Nanobody mutations against a Myxococcota carrier domain-containing protein

Target sequence: MDATSVNQALKGFITEKLLHGDGADLTDHTPLLEWEIVDSLAMVSLLTFVQKTFGVTIPDAEVSPRNFQSIEALQNLIVNVAQDRPEAADGDTNKGA

Starting nanobody: QVQLVESGGSLVQPGGSLRLSCAASGRTFSSYDHGWFRQAPGKEREFVAAIRGKSGSTNYADSAKGRFTLSRDNTKNTVYLQMNSLKPDDTAVYYCAAFALPYVGGELEFSMYWGQGTQVTVSS

A model of the two together, with the target as the first chain:
């Protein structure tokens, strides 16, 4: 899972679902929570989107304002969780060489 | 502490109607946003509808728009999902959820609670 792919998927979701197509000014550093682009319910919708799109389940302890404040913060969280959670462990028999 | 108890899930025929209830515990009901999510076997949990605690504004997923109506009764601390024109694709466990993102001491904090789920089955 690369950061560029995650970035593009997050921008697409936020633009389409939260900004109703008005994402022209959206940047990696746009303050999503401070500007109320993402509210508490949208945070949960993002988690569902991330699992569906990347197969990554963010632990409840990581669902925090610090991690959801910007696209860059959320992108970094997703990449880090994917690296720290060997989801490959569910496929160990396939990789068991 | 928020506890959520769903009820009203049942077996219904296609085209039928069903009303789900979510009773929330505690004196903080109006300070939380409430939503309904659903999960079919082998699928991801998906958003259905939400109502904002402060404004009372509602938002619906495209799959629910025009068929489902979300409402609340603040005197009973209860959120309702009226589901009409039900289709087999609506078969899922429906979860009530409560969320808040309050400022505490100048910092945002996130609170998240889920109910146990109630099964809805739409089958001919």
């Amino acid at each position: 899972m690369d950061a560029t792919s995650v970035n593009q998927a997050l921008k697409g979701f936020i633009t389409e679902k939260l900004l109703h197509g008005d994402g022209a000014d959206l940047t990696d550093h746009t303050p999503l929570l401070e500007w109320e682009i993402v509210d508490s319910l949208a945070m949960v919708s993002l988690l569902t989107f991330v699992q569906k799109t990347f197969g990554v389940t963010i632990p409840d302890a990581e669902v925090s304002p610090r991690n959801f404040q910007s696209i860059e913060a959320l992108q970094n969280l997703i990449v880090n969780v994917a690296q720290d959670r060997p989801e490959a462990a569910d496929g160990d028999t396939n990789k068991g060489a | 502490q928020v506890q959520l108890v769903e009820s009203g899930g049942s077996l219904v025929q296609p085209g039928g109607s069903l009303r789900l209830s979510c009773a929330a515990s505690g004196r903080t009901f109006s300070s939380y946003d409430h939503g309904w999510f659903r999960q079919a076997p082998g699928k991801e949990r998906e958003f259905v509808a939400a109502i904002r605690g402060k404004s009372g504004s509602t938002n619906y997923a495209d799959s629910a728009k025009g068929r489902f109506t979300l409402s609340r009764d603040n005197t009973k601390n209860t959120v309702y999902l009226q589901m009409n024109s039900l289709k087999p694709d609506d078969t899922a466990v429906y979860y009530c959820a409560a969320f808040a993102l309050p400022y505490v001491g100048g910092e945002l904090e996130f609170s998240m609670y889920w109910g146990q789920g109630t099964q809805v089955t739409v089958s001919s």

The site combined a helical stretch of the target, including Ser40, Leu41, Met43 and Val44, with nearby residues such as Leu33, Glu34, Asp39, Val63 and Pro65. The starting nanobody met it with Phe99, Leu101, Leu108 and Phe110 from CDR3, plus Phe37 and Ala50. Its Arg52 (CDR2) formed a salt bridge with target Asp39, and its Asp33 (CDR1) hydrogen-bonded to target Ser40 while lying near that same acid.

All structures and binding effects here were inferred by computation, not observed. Numbering is sequential along each chain, without an antibody scheme. Each design carried three nanobody mutations and was compared with the working design, the best one so far.

1. Phenylalanine 99 to tyrosine, leucine 101 to phenylalanine and phenylalanine 110 to leucine gave a large predicted loss. All three original side chains had touched target Ser40, so reshaping them together may have spoiled a shared fit. The variant could not be placed reliably, and the start remained the working design.

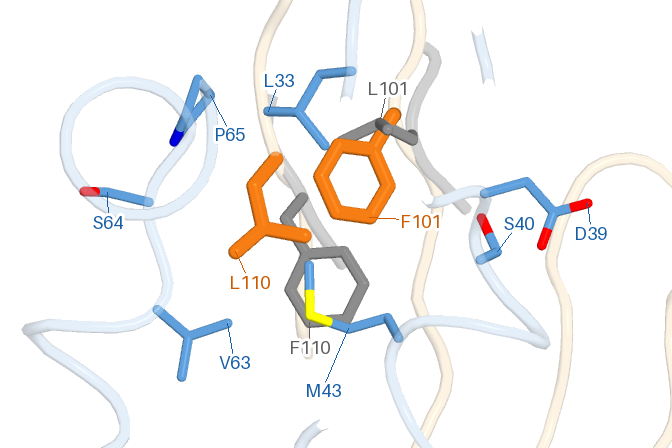
Leucine 101 to phenylalanine and phenylalanine 110 to leucine near target Ser40 and Met43, with old side chains gray, new ones orange and target residues blue. Only one of the repeated predictions is pictured each time, with dashes for its possible hydrogen bonds; the discussion ignores those that don't recur across predictions.

2. Arginine 52 to glycine, phenylalanine 99 to serine and leucine 101 to isoleucine were predicted to diminish binding sharply. The binding mode was unresolved, but glycine could not keep the salt bridge to target Asp39, and serine offered little to cover target Leu41 and Val44.

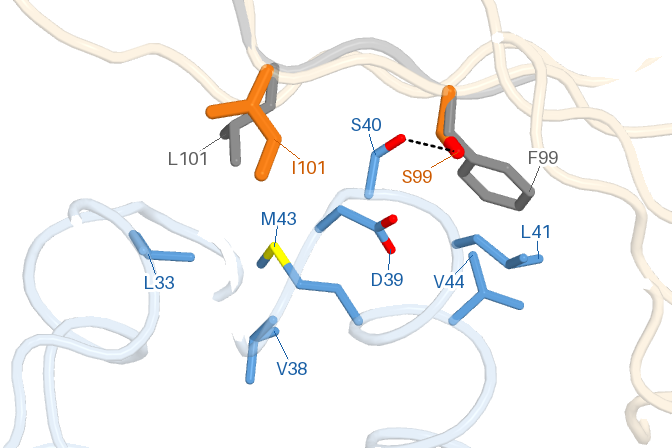
Leucine 101 to isoleucine and phenylalanine 99 to serine near target Ser40, Met43 and Val44.

3. Phenylalanine 99 to methionine, alanine 100 to valine and glutamate 109 to lysine were computed to be unfavorable, with no dependable placement. Ala100 and Glu109 had only grazed the target, making the lost ring against target Leu41 and Val44 a plausible cause.

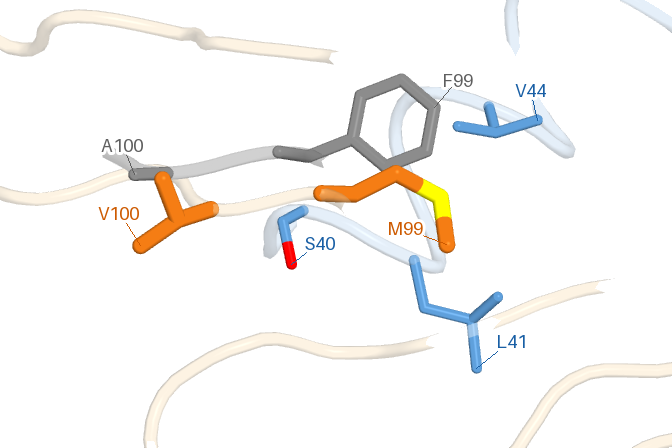
Phenylalanine 99 to methionine and alanine 100 to valine beside target Ser40, Leu41 and Val44.

4. Arginine 52 to glutamine, alanine 100 to valine and leucine 108 to isoleucine were expected to reduce affinity. Neutral glutamine could not form a salt bridge with target Asp39, and branching at 108 may have disturbed contact with target Leu33 and Pro65. The geometry was too uncertain to check.

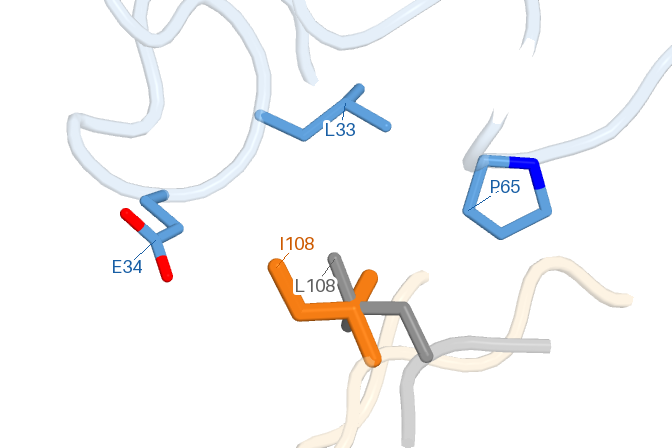
Leucine 108 to isoleucine beside target Leu33, Glu34 and Pro65.

5. Arginine 52 to histidine, leucine 108 to threonine and phenylalanine 110 to aspartate were computed to be strongly unfavorable. No trustworthy complex emerged. Phe110 had rested against target Met43 and Val63, where burying a charge would probably be costly, and the other mutations gave up a reliable positive charge and some hydrophobic surface.

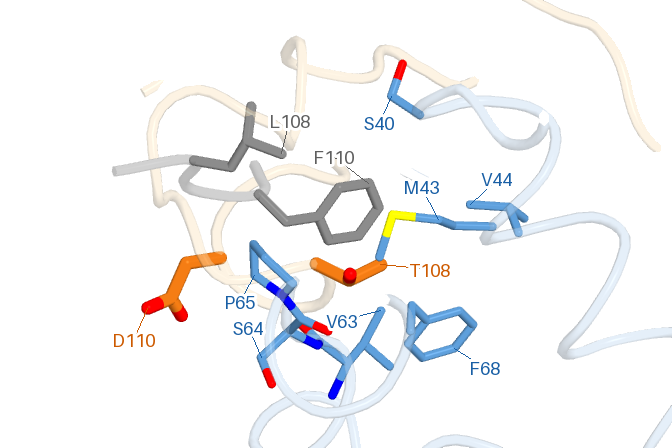
Phenylalanine 110 to aspartate and leucine 108 to threonine, overlaid on the earlier pose near target Met43, Val63 and Pro65.

6. Phenylalanine 99 to tryptophan, proline 102 to methionine and leucine 108 to phenylalanine were predicted to boost binding, and this became the working design. Trp99 kept contact with target Ser40 and Val44, gave up Leu41, and hydrogen-bonded to the Ser40 backbone, presumably through the indole NH that phenylalanine lacks. Phe108 added target Glu34 to Leu33 and Pro65, while position 102 still made no steady contact. Elsewhere, nanobody Asp33 gained a hydrogen bond to the target Leu41 backbone, and Phe110 traded target Ser40 for Pro65. The credit could not be divided among the mutations.

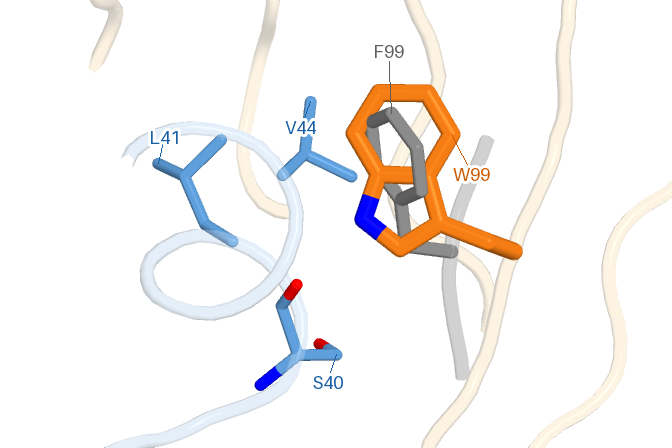
Phenylalanine 99 to tryptophan beside target Ser40, Leu41 and Val44.

7. Asparagine 59 to serine, tryptophan 99 to threonine and phenylalanine 110 to lysine brought a large predicted loss and left the arrangement undetermined. Two aromatic contacts went at once, which probably mattered, and shortening Asn59 endangered its hydrogen bond to target Ser45.

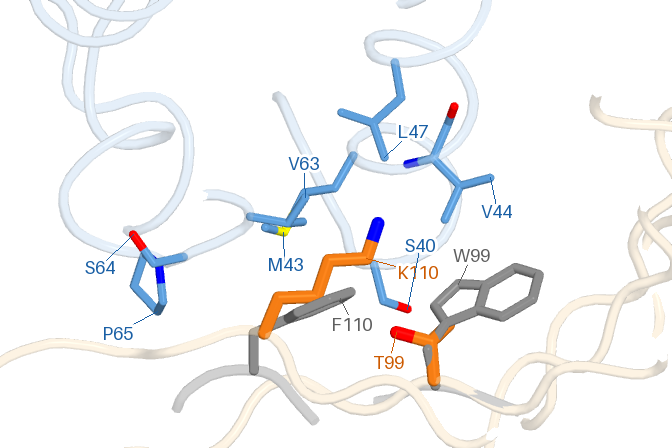
Tryptophan 99 to threonine and phenylalanine 110 to lysine, overlaid on the earlier pose near target Ser40, Val44 and Val63.

8. Aspartate 33 to tyrosine, asparagine 59 to leucine and alanine 100 to glutamine were expected to reduce affinity greatly. The variant had no clear docking position. Tyrosine was probably too bulky to reproduce the hydrogen bonds to target Ser40 and Leu41, and leucine had no polar group for target Ser45.

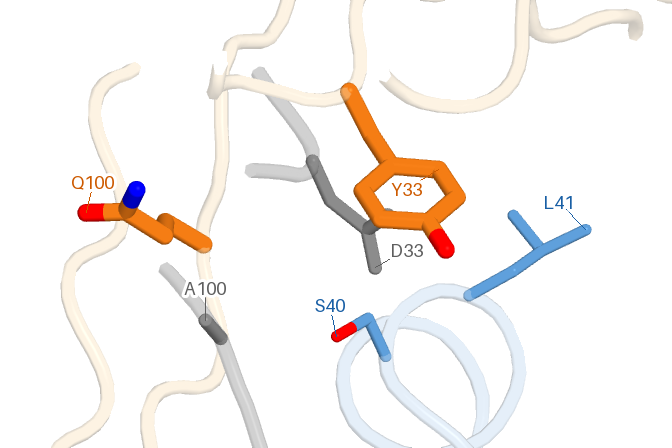
Aspartate 33 to tyrosine and alanine 100 to glutamine beside target Ser40 and Leu41.

9. Arginine 52 to lysine, glutamate 109 to arginine and phenylalanine 110 to leucine were predicted to diminish binding severely. Lysine kept the charge but lacked arginine's broad, flat tip, and leucine may have underfilled the space by target Met43, Val63 and Pro65. Without a reliable structure, both explanations remained guesses.

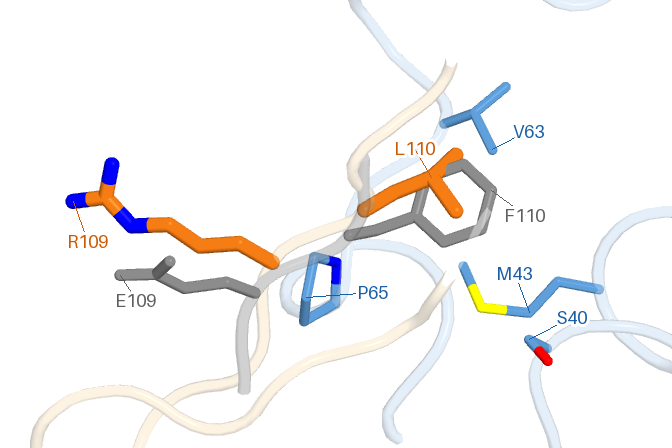
Phenylalanine 110 to leucine and glutamate 109 to arginine, overlaid on the earlier pose near target Met43, Val63 and Pro65.

10. Aspartate 33 to asparagine, leucine 101 to glutamate and phenylalanine 110 to tyrosine were computed to be highly unfavorable. The nanobody shifted. Asn33 kept its bond to target Ser40 but lost the one to Leu41, and Tyr110 exchanged target Pro65 for Leu47. Glu101 hydrogen-bonded to target Ser40 but left Asp39 and Met43, perhaps repelled by the acid. Despite new contacts with target Leu41, framework Arg45 lost its salt bridge to target Asp60, and framework Phe47 left target Val44 and Thr48.

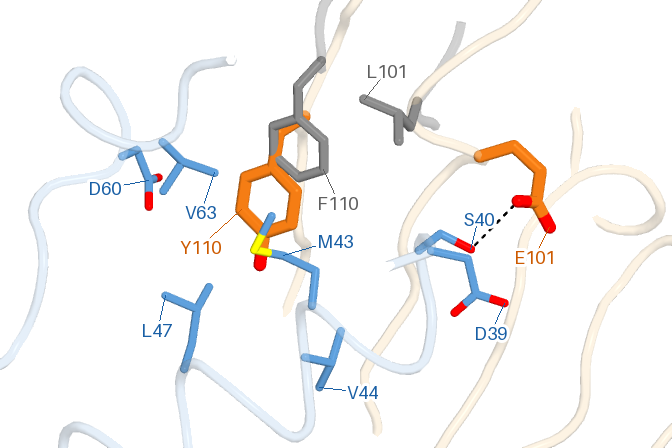
Phenylalanine 110 to tyrosine and leucine 101 to glutamate near target Asp39, Met43 and Leu47.

11. Threonine 28 to aspartate, histidine 34 to arginine and methionine 112 to tryptophan yielded a predicted gain and a new working design. Met112 had only brushed target Val44, whereas the larger tryptophan reached target Leu47 and Val63, although framework Phe47 lost target Thr48. Positions 28 and 34 had no steady contacts before or after, so added hydrophobic burial at 112 was the likeliest explanation.

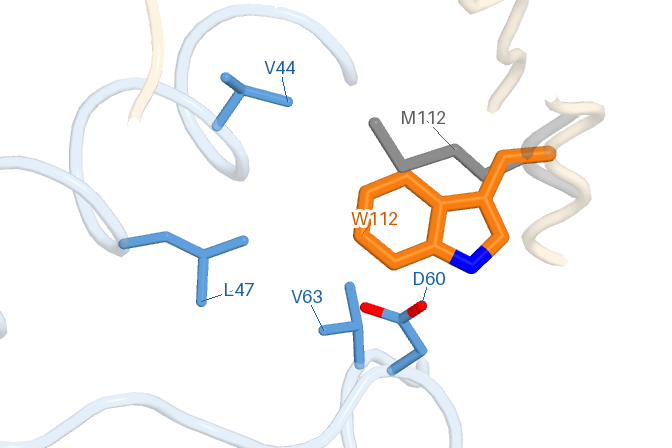
Methionine 112 to tryptophan near target Val44, Leu47 and Val63.

12. Serine 30 to threonine, leucine 101 to isoleucine and tyrosine 103 to arginine were expected to enhance affinity, and all were carried forward. Arg103 formed a salt bridge with target Glu34, where tyrosine had made no steady contact. Ile101 kept target Asp39, Ser40 and Met43, and Thr30 stayed off the interface. Nanobody Phe110 also gained target Leu33, Ser64 and Phe68, while Trp112 lost target Val63. Both the new charge pair and the resettled loop could have helped.

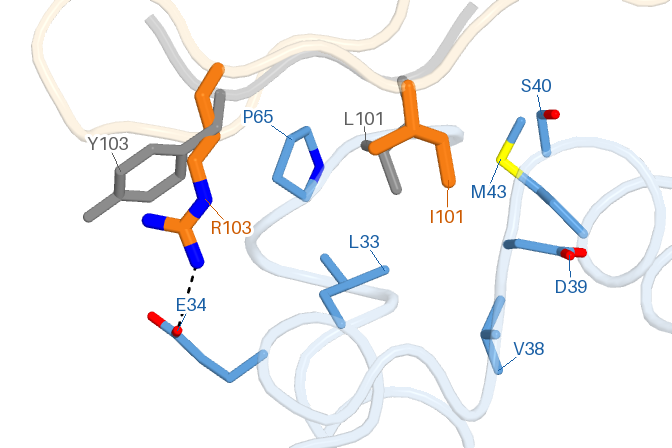
Leucine 101 to isoleucine and tyrosine 103 to arginine near target Glu34, Asp39 and Met43.

13. Aspartate 33 to phenylalanine, arginine 52 to methionine and isoleucine 101 to arginine produced a large predicted loss, with no convincing bound structure. The first two removed polar partners for target Ser40 and Asp39, while the third put a charge where isoleucine had met target Met43.

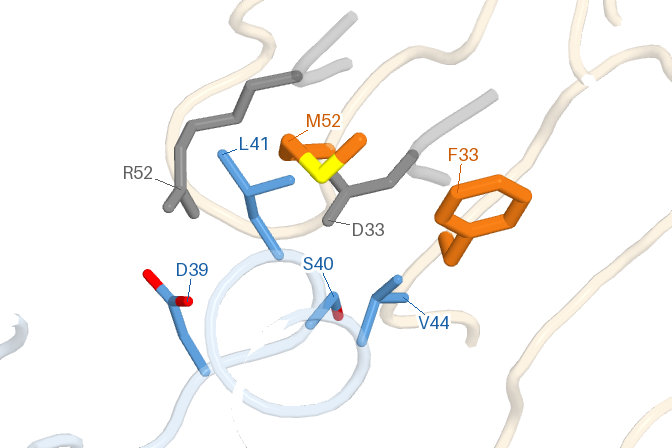
Arginine 52 to methionine and aspartate 33 to phenylalanine beside target Asp39, Ser40 and Leu41.

14. Arginine 52 to aspartate, phenylalanine 108 to leucine and glutamate 109 to methionine were predicted to diminish binding. Asp52 still touched target Leu41 but lost the salt bridge to Asp39, and Leu108 no longer reached target Glu34. Position 109 still only skimmed target Pro65, so the first two seemed more responsible.

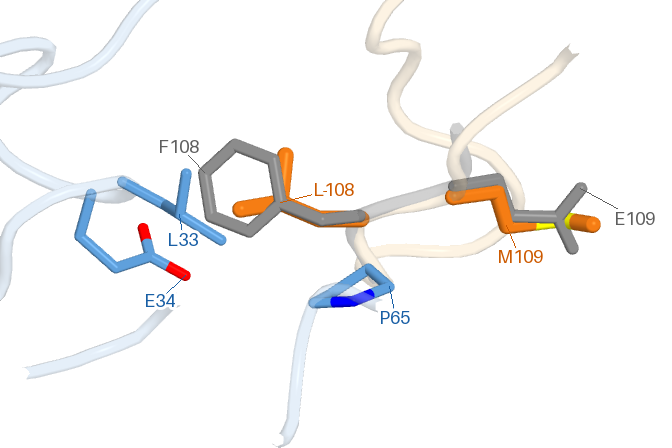
Phenylalanine 108 to leucine and glutamate 109 to methionine near target Leu33, Glu34 and Pro65.

15. Aspartate 33 to arginine, isoleucine 101 to valine and phenylalanine 110 to isoleucine were computed to be very unfavorable. The placement was unreliable. Isoleucine probably could not span Phe110's patch from target Leu33 to Phe68, valine shortened the reach at 101, and arginine seemed ill suited to replacing aspartate's hydrogen bonds.

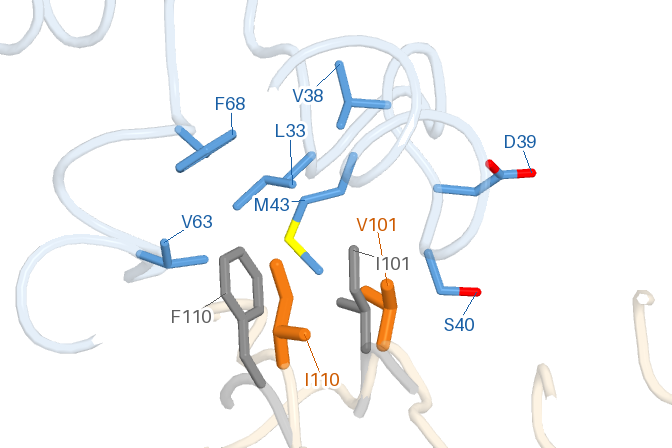
Phenylalanine 110 to isoleucine and isoleucine 101 to valine, overlaid on the earlier pose near target Leu33, Met43 and Phe68.

16. Asparagine 59 to lysine, tryptophan 99 to tyrosine and arginine 103 to lysine were expected to reduce affinity substantially. Lys103 preserved the salt bridge to target Glu34. Lys59 touched target Leu41 and Ser45, and Tyr99 touched target Ser40 and Val44, but each lost its predecessor's hydrogen bond, suggesting that contact alone was a poor substitute.

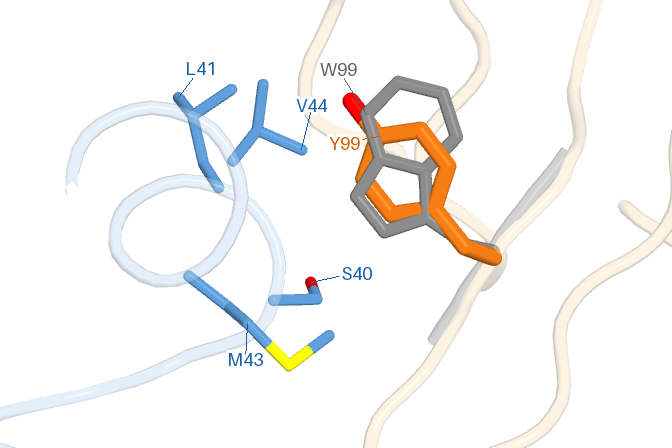
Tryptophan 99 to tyrosine beside target Ser40 and Val44.

17. Isoleucine 101 to leucine, phenylalanine 108 to leucine and tryptophan 112 to phenylalanine led to a predicted loss. Leu101 lost target Asp39, and Leu108 lost target Glu34. Trp112 had by now settled against target Met43 and Val44, but phenylalanine merely grazed Val44. The unchanged Phe110 lost target Leu33, Ser64 and Phe68, suggesting that its fit depended on its neighbors.

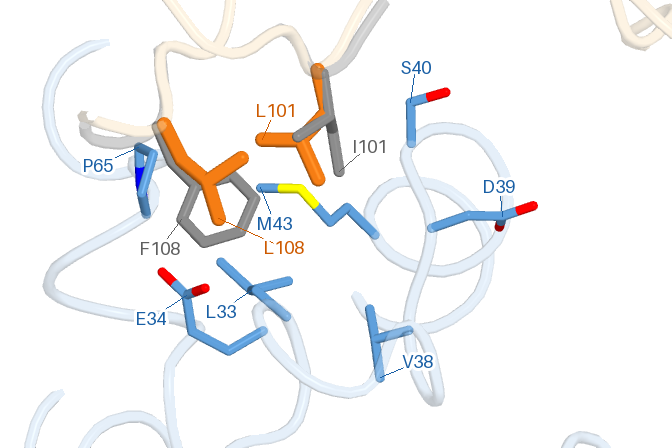
Isoleucine 101 to leucine and phenylalanine 108 to leucine near target Leu33, Glu34 and Asp39.

18. Phenylalanine 108 to valine, glutamate 109 to leucine and tryptophan 112 to phenylalanine were computed to be unfavorable. Val108 retained only target Pro65, Phe112 swapped target Val44 for Val63, and Leu109 stayed peripheral. Nanobody Arg103 lost its salt bridge to target Glu34, perhaps because the smaller residue at 108 let the loop move.

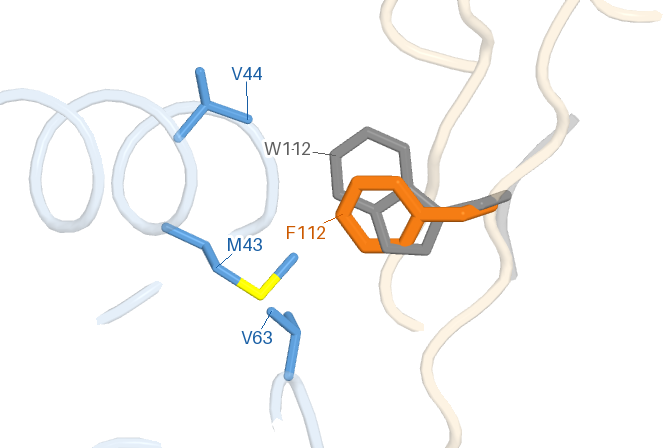
Tryptophan 112 to phenylalanine near target Met43, Val44 and Val63.

19. Tryptophan 99 to phenylalanine, isoleucine 101 to leucine and phenylalanine 108 to leucine, all reversions, were predicted to diminish binding markedly. Phe99 regained target Leu41 but lost the backbone hydrogen bond. Leu101 traded target Asp39 and Met43 for Leu33, and Leu108 lost target Glu34. Nanobody Phe110 again lost target Leu33, Ser64 and Phe68, though it and Trp112 found other contacts. Design 17 shared both leucines and fared less badly, which pointed to Trp99 without isolating it.

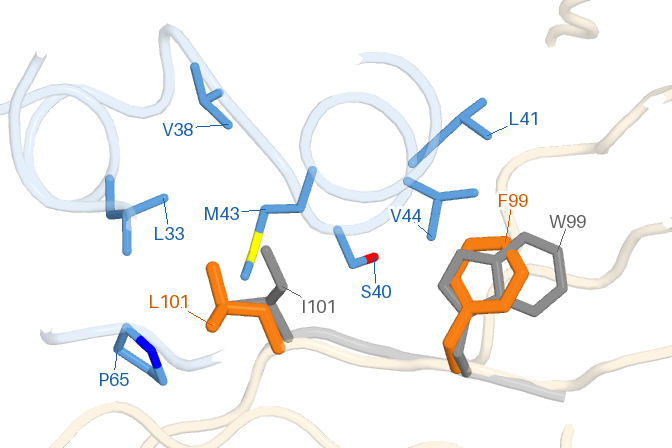
Isoleucine 101 to leucine and tryptophan 99 to phenylalanine near target Ser40, Leu41 and Met43.

Design 12 was the best overall, combining the mutations from designs 6, 11 and 12. It had a confidently modelled interface and a large predicted gain over the start.

Final nanobody: QVQLVESGGSLVQPGGSLRLSCAASGRDFTSYDRGWFRQAPGKEREFVAAIRGKSGSTNYADSAKGRFTLSRDNTKNTVYLQMNSLKPDDTAVYYCAAWAIMRVGGEFEFSWYWGQGTQVTVSS

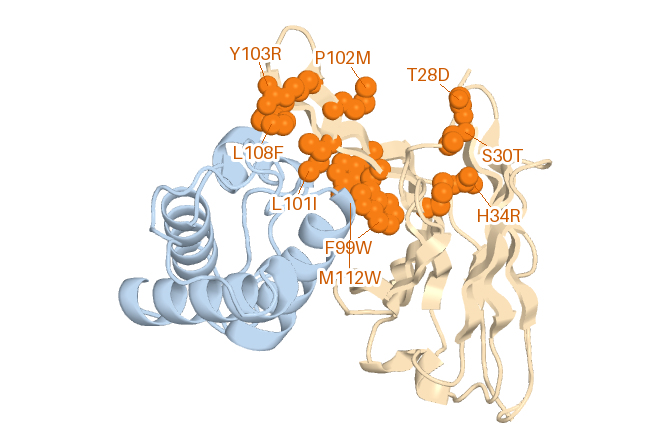
The final complex, with the target pale blue, the nanobody pale orange and side chains differing from the start as orange spheres.

The predictions favored a large hydrophobic CDR3 surface: Trp99 against target Val44 and bonded to the Ser40 backbone, Ile101 and Trp112 against target Met43, Phe108 over target Leu33 and Pro65, and Phe110 among target Met43, Val63 and Phe68. Around it they favored matched polar partners, with Arg52 and Arg103 facing target Asp39 and Glu34, Asp33 bonded to target Ser40 and Leu41, and Asn59 to target Ser45. Framework Phe37 and Phe47 also covered target Val44, and framework Arg45 paired with target Asp60.

The predictions argued against shrinking the aromatics, placing charges at 101 or 110, and replacing the polar residues at 33, 52 or 59. Because mutations always came in threes, these preferences are firmer as a pattern than at any single position.